# A minibinder against an SCO family protein

The target, an SCO family protein from Amycolatopsis, poses two chemical problems at once. An extended, proline-rich segment near its N-terminus exposes backbone groups that need hydrogen-bond partners, while the neighbouring surface mixes aromatic, aliphatic and polar side chains. A binder must compensate for the water it displaces from both.

Target sequence: MNSSCCTPPGSGSATIVRPVPTVGGNFRLIDDSGTEVTEQSYFGKYLLVFFGFTRCQTVCPPALARIDRVLDKLGELGNRVQALYVTVDPERDTPDVLHAFLAARHPRITGLTGSAEEIESMKKAYHVHARRVDDPDGYRMPHSAFTFLMGPQGEYLTHFADTVDSKDIAAAAERFLAVR

Starting minibinder, 93 residues: GEKVKDVVDNFDELVPHKTKKGEYRVHVTLQLADYDEENNVLTIIAFTMVYDKDGNLNPRSVPLMAEVNANTPIEELLEKILEQVEKEVLDKQ

Modelled complex:
């Protein structure tokens, strides 16, 4: 007798896909001036958020340059946008290191660092899964580094893969800024 | 086809998607959020960006959460992701 009890239905056999309830959220970090900041520190501003580290020679320099070009293209609307460079390498990227890295070339981009636990908390909130791999630079970034666009209450609006041109990022951002 | 468990950590692909409203390309990036080993179920965050046939980026994005058996072929997961993208992004234009 092949009873119905011999092969129970698999609990995970059905594929379920639905909208994510949250991307982003609360954080407590230290900016490149040594000031403690939270998500509330930036309420009222749109955010461009990029996760990187100062020793990254591949995706980070183009991403920073791209953010500057986006801010340029936004013109006066760029005054409503704060760009954040959040380190995934807090052991090396202290506030002073981030400041020295950003101040001359990217003065409109604020660096954020903190404890390993505080950085991991923000990475989880943004679903950034940077894995530590032994190499000269300490960490590998995810295979696709995102720039996130967050709204003035810290709400996720969209993201951009590293291949998206600054013109397209600026055009998309303007659509959100114009609605407000 | 490849199983979701074998590709999820590195899946970052531009996937064609043809609908009644037109032809699109959807950039799909998968991030493993959780693995329930007892039930063999993966929880995956899918980040998507939608391009039309001319390469124009849709500014709307709705990230997706998938719960899927680890041995599911990747094509089945992508089909479900693309259906949800159509519902959340394309049908709401």
């Amino acid at each position: 007798m092949n009873s119905s009890c011999c092969t129970p239905p698999g609990s995970g056999s059905a594929t379920i896909v639905r909208p994510v309830p949250t991307v982003g959220g609360n954080f407590r970090l230290i900016d490149d001036s040594g000031t403690e900041v939270t998500e509330q520190s930036y309420f009222g501003k749109y955010l461009l958020v990029f996760f990187g580290f100062t020793r990254c020679q591949t995706v980070c320099p183009p991403a920073l340059a791209r953010i500057d070009r986006v801010l340029d293209k936004l013109g006066e609307l760029g005054n409503r946008v704060q760009a954040l460079y959040v380190t995934v390498d807090p052991e090396r990227d202290t506030p002073d290191v981030l400041h020295a890295f950003l101040a001359a070339r990217h003065p409109r981009i604020t660096g954020l660092t903190g404890s390993a636990e505080e950085i991991e908390s923000m990475k989880k909130a943004y679903h950034v899964h940077a894995r530590r791999v032994d190499d000269p630079d300490g960490y590998r970034m995810p295979h696709s580094a995102f720039t996130f666009l967050m709204g003035p209450q810290g709400e996720y609006l969209t993201h951009f893969a590293d291949t998206v041109d600054s013109k397209d990022i600026a055009a998309a951002a303007e659509r959100f800024l114009a609605v407000r | 086809g490849e199983k979701v468990k074998d590709v999820v950590d590195n899946f970052d692909e531009l996937v064609p998607h043809k609908t009644k409203k037109g032809e699109y390309r959807v950039h799909v990036t998968l991030q493993l959020a959780d693995y329930d080993e007892e039930n063999n179920v993966l929880t995956i965050i899918a980040f998507t960006m939608v391009y039309d046939k001319d390469g124009n980026l849709n500014p709307r994005s709705v990230p997706l959460m998938a719960e899927v058996n680890a041995n599911t072929p990747i094509e089945e997961l992508l089909e479900k992701i693309l259906e949800q993208v159509e519902k959340e992004v394309l049908d709401k234009q």

All structures and effects on binding here are computed predictions, not measurements.

## D9E

Binder loop residue D9 forms a salt bridge with target R131. The D9E mutant is predicted to bind about as well as the starting design. E9 makes the same bridge, so the loop probably accommodates either length of acid. The start remains the working design.

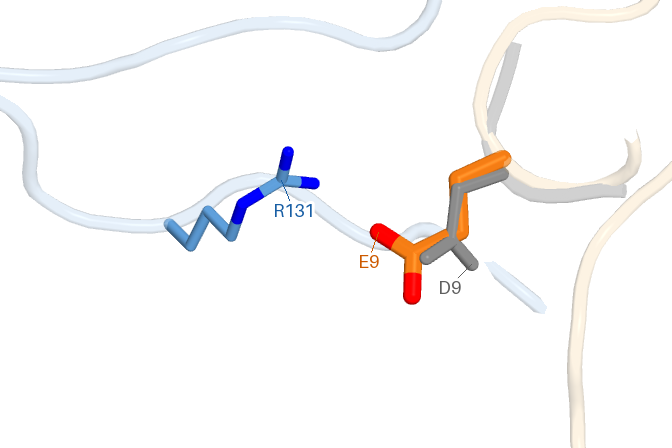
D9E beside target R131, with the old side chain gray, the new one orange and the target blue. In every panel, a dashed line is a polar contact in that particular model; the text counts only contacts that most of the models share.

## M65P

In binder strand 4, M65 pairs its backbone with that of target R18. The modeled complex suggests that M65P greatly loosens binding relative to the working design. P65 keeps a backbone hydrogen bond and touches target R18 and P21, but binder S61 and V62 lose their packing against target T158 and P19, respectively. Proline, with its constrained ring and missing amide hydrogen, probably distorts the strand. M65 stays.

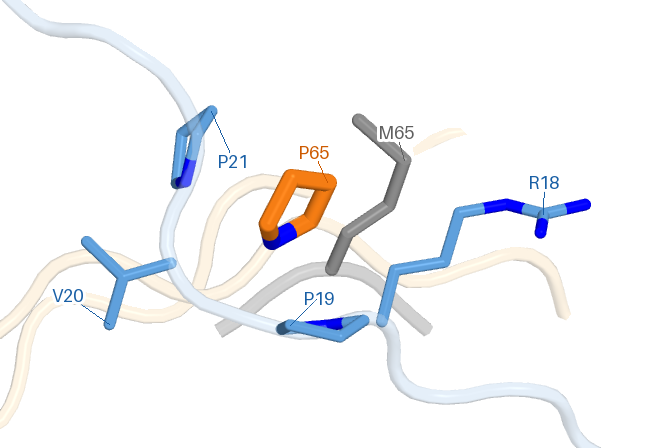
M65P with target R18, P19, V20 and P21.

## E76A

E76, in binder helix 1, only grazes target T15. With E76A, the binder's predicted hold on the target is essentially unchanged. Alanine makes no steady contact, and there was apparently little to lose. The replacement is not kept.

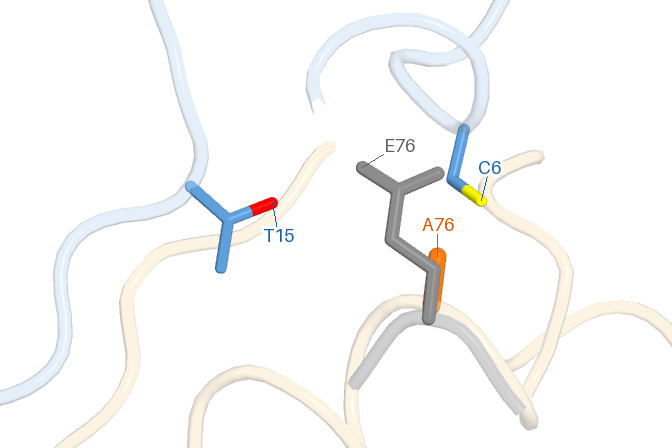
E76A with target C6 and T15.

## E67F

Binder E67, in strand 4, pairs with the backbone of target I16 and forms a salt bridge with target R18. According to the structural model, E67F increases binding. The backbone pairing survives, and the ring lies against target P8, P9 and I16. Elsewhere, binder Q31 and T48 gain hydrogen bonds to target H127 and H159, respectively. Burying nonpolar surface probably repays more than an exposed ion pair does. F67 enters the working design.

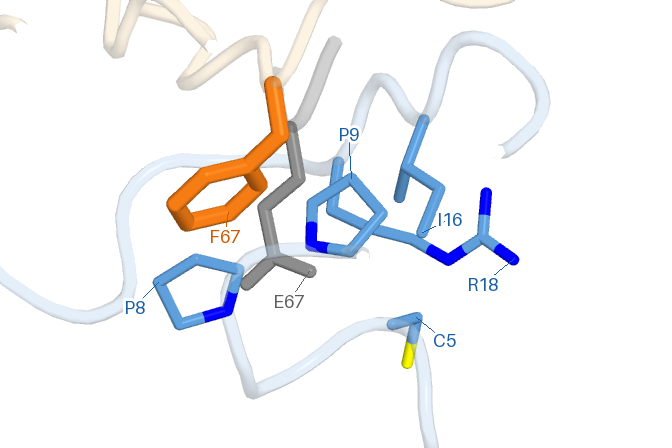
E67F with target C5, P8, P9, I16 and R18.

## S61W

Binder loop residue S61 hydrogen-bonds to target Y156 and H159 and rests against T158. If S61W is engineered into this binder, the target is expected to find it a far looser partner. W61 has only a backbone hydrogen bond to Y156, and binder P59 loses contact with target A172 and R175. The indole is probably too large and displaces the loop. This design is set aside.

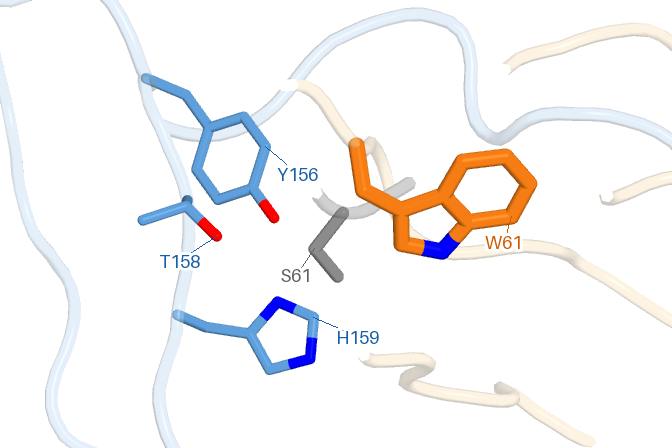
S61W with target Y156, T158 and H159.

## M65R

Binder M65 holds target R18 through the main chain of strand 4. The M65R mutant is expected to bind much as the working design does. Arginine preserves that pairing, suggesting that backbone geometry matters more here than side-chain identity, which also fits the proline result. M65 is retained.

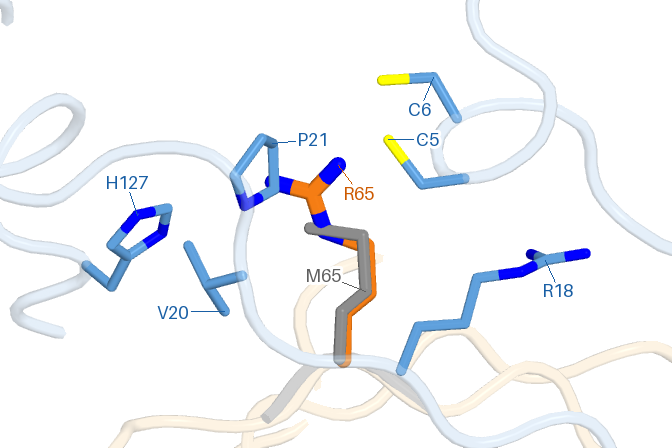
M65R with target residues including R18, V20, P21 and H127.

## S61A

This replacement removes the hydroxyl from binder S61, the loop residue contacting target Y156, T158 and H159. The modeled complex suggests that S61A tightens binding. The methyl group settles against H159, and binder P63, L64 and M65 gain packing against target H159, R18 and V20, respectively. Given the tryptophan result, a small nonpolar residue seems to let the adjoining strand seat more closely. A61 is carried forward.

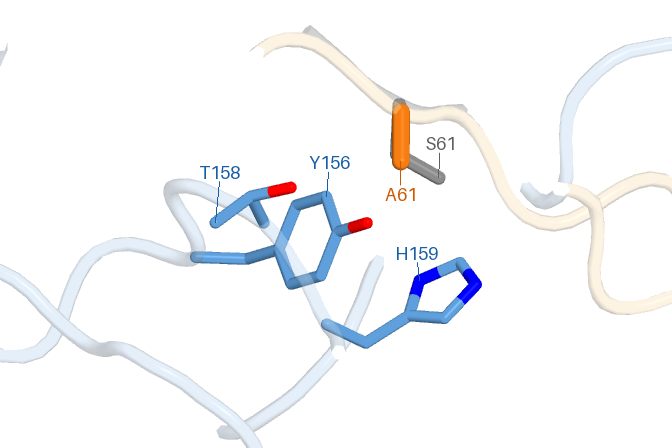
S61A with target Y156, T158 and H159.

## K80W

K80, in binder helix 1, lies against target T15 and V17. With K80W, the computed hold on the target loosens sharply. Tryptophan keeps only the V17 contact and the binder shifts, losing hydrogen bonds from its Q31 to target H127 and S144, and from its T48 to target H159. A flexible lysine may fit where a rigid indole cannot. K80 stays.

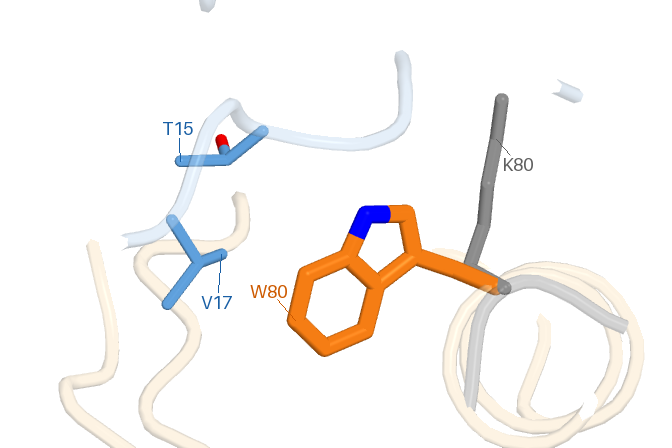
K80W with target T15 and V17.

## L32Y

Binder L32, in strand 2, makes only glancing contact with target H129. According to the structural model, L32Y leaves binding about the same. Tyrosine engages H129 no further, so the position looks peripheral, although binder P63 and M65 lose some packing. The working design keeps L32.

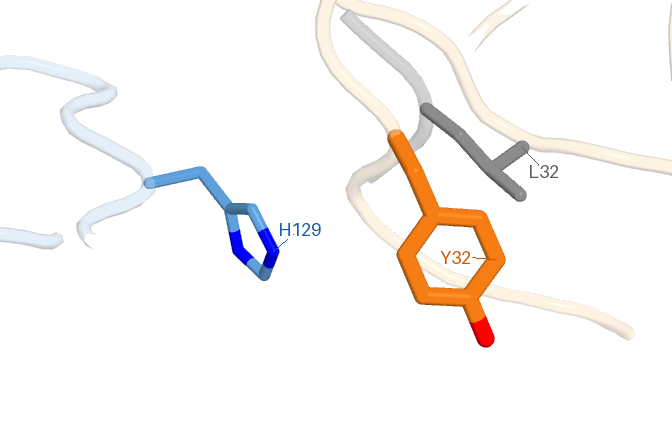
L32Y with target H129.

## F67W

In the working design, strand 4 residue F67 both pairs with and leans on target I16. If F67W is introduced, the target is predicted to find the binder an essentially unchanged partner. The indole keeps those interactions and also reaches target C5, C6, P8 and P9. That terminal stretch may be too mobile for extra coverage to pay. F67 remains.

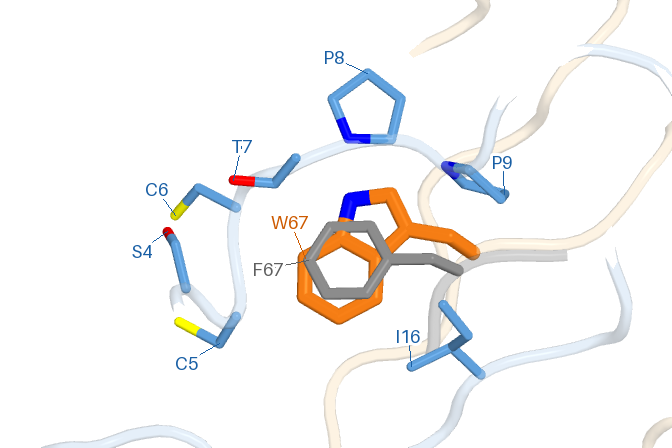
F67W with target S4 through P9 and I16.

## F47T

From binder strand 3, F47 nestles among target H127, F146, F148 and H159. The F47T mutant is predicted to bind far less avidly than the working design. Threonine reaches only F146 and H159, and new contacts between binder H27 and target T163 do not compensate. The small polar side chain probably leaves this aromatic pocket underfilled. F47 is retained.

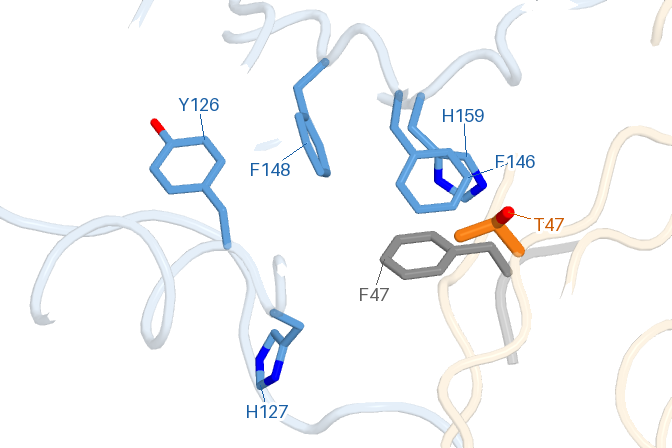
F47T with target Y126, H127, F146, F148 and H159.

## V62R

Binder V62, in strand 4, touches target P19. The modeled complex suggests that V62R does not appreciably change binding. Arginine still meets P19 and adds a hydrogen bond to the target V20 backbone, but contacts lost at binder Q31, P63 and L64 may offset this. V62 stays.

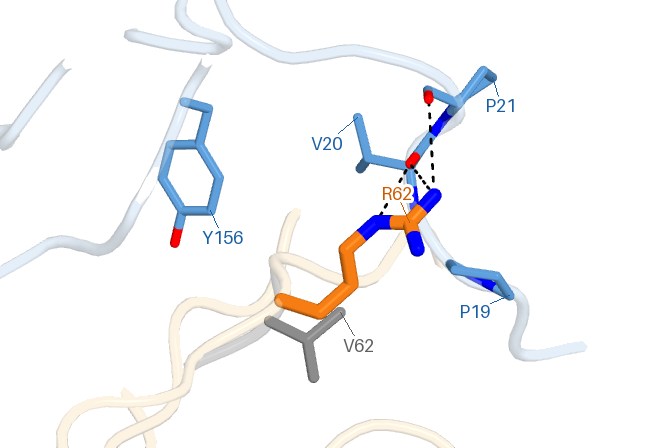
V62R with target P19, V20, P21 and Y156.

## E76T

In the current working design, helix 1 residue E76 hydrogen-bonds to target T15. With E76T, the predicted hold is about the same. Threonine merely brushes T15, so that bond probably contributes little, consistent with the alanine result. E76 is kept.

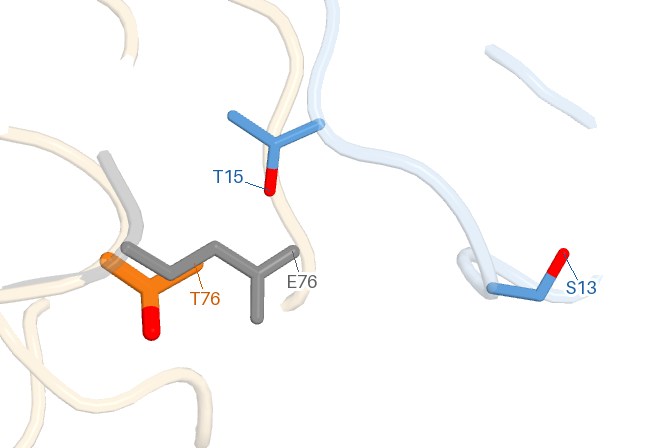
E76T with target S13 and T15.

## R60F

Binder loop residue R60 scarcely reaches target T158. According to the structural model, R60F leaves binding essentially unaffected. The ring finds target F176, while binder Q31 loses its hydrogen bond to target S144. The contacts do not settle why the added packing brings no gain. R60 remains.

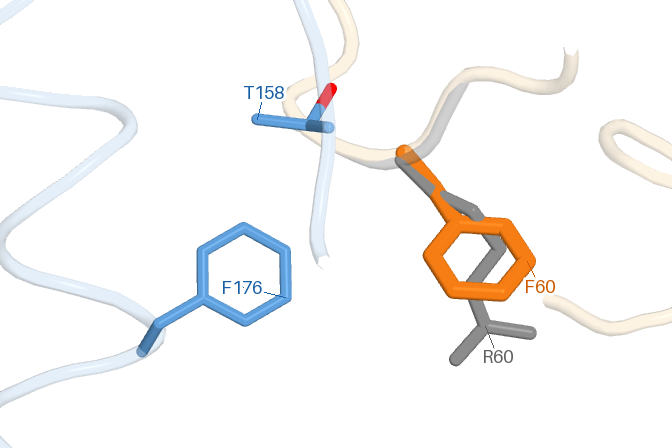
R60F with target T158 and F176.

## P63I

Binder P63, in strand 4, pairs with the target V20 backbone and sits against target V20, V23, Y156 and H159. With P63I engineered in, the target is expected to find the binder a tighter partner. Isoleucine has the same neighbours, and binder L64 gains target P19, while binder Q31 and I45 each lose a contact. These changes alone do not explain the gain; isoleucine may fill the space better, and its amide hydrogen and β-branching suit a strand. I63 is adopted.

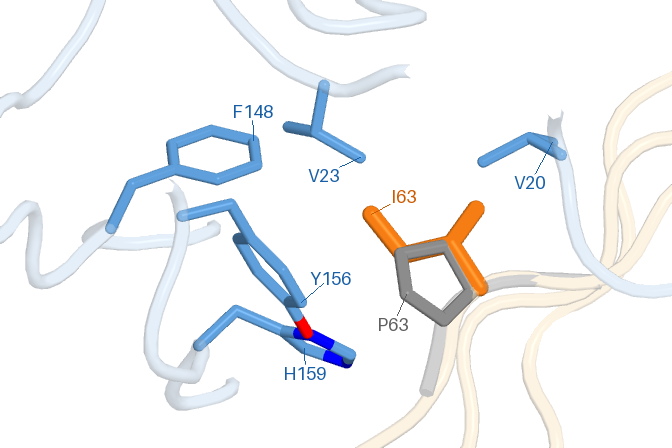
P63I with target V20, V23, F148, Y156 and H159.

## S61A/P63I/E67F

The best design overall carries S61A/P63I/E67F and is predicted to bind far better than the start, with a confidently modeled interface.

Its sequence: GEKVKDVVDNFDELVPHKTKKGEYRVHVTLQLADYDEENNVLTIIAFTMVYDKDGNLNPRAVILMAFVNANTPIEELLEKILEQVEKEVLDKQ

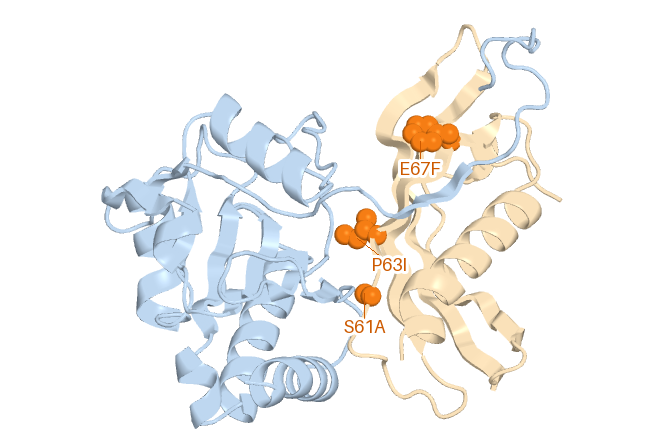
The final complex, with the target pale blue, the binder pale orange and the S61A/P63I/E67F side chains as orange spheres.

## What this target wants

The predictions favor a binder strand whose positions 63, 65 and 67 pair with the backbones of target V20, R18 and I16. Isoleucine is preferred to proline at 63, methionine or arginine serves at 65, and phenylalanine or tryptophan suits 67.

On the neighbouring surface, they favor an aromatic ring at binder position 47, among target H127, F146, F148 and H159, and a small nonpolar residue at binder position 61. Binder M49, L57 and P59 extend this packing, though none is varied here.

The replacements to avoid are proline at 65, a small polar residue at 47, and tryptophan at 61 or in place of the flexible K80. Those tried at binder positions 9, 32, 60, 62 and 76 make little predicted difference, even when they add a contact.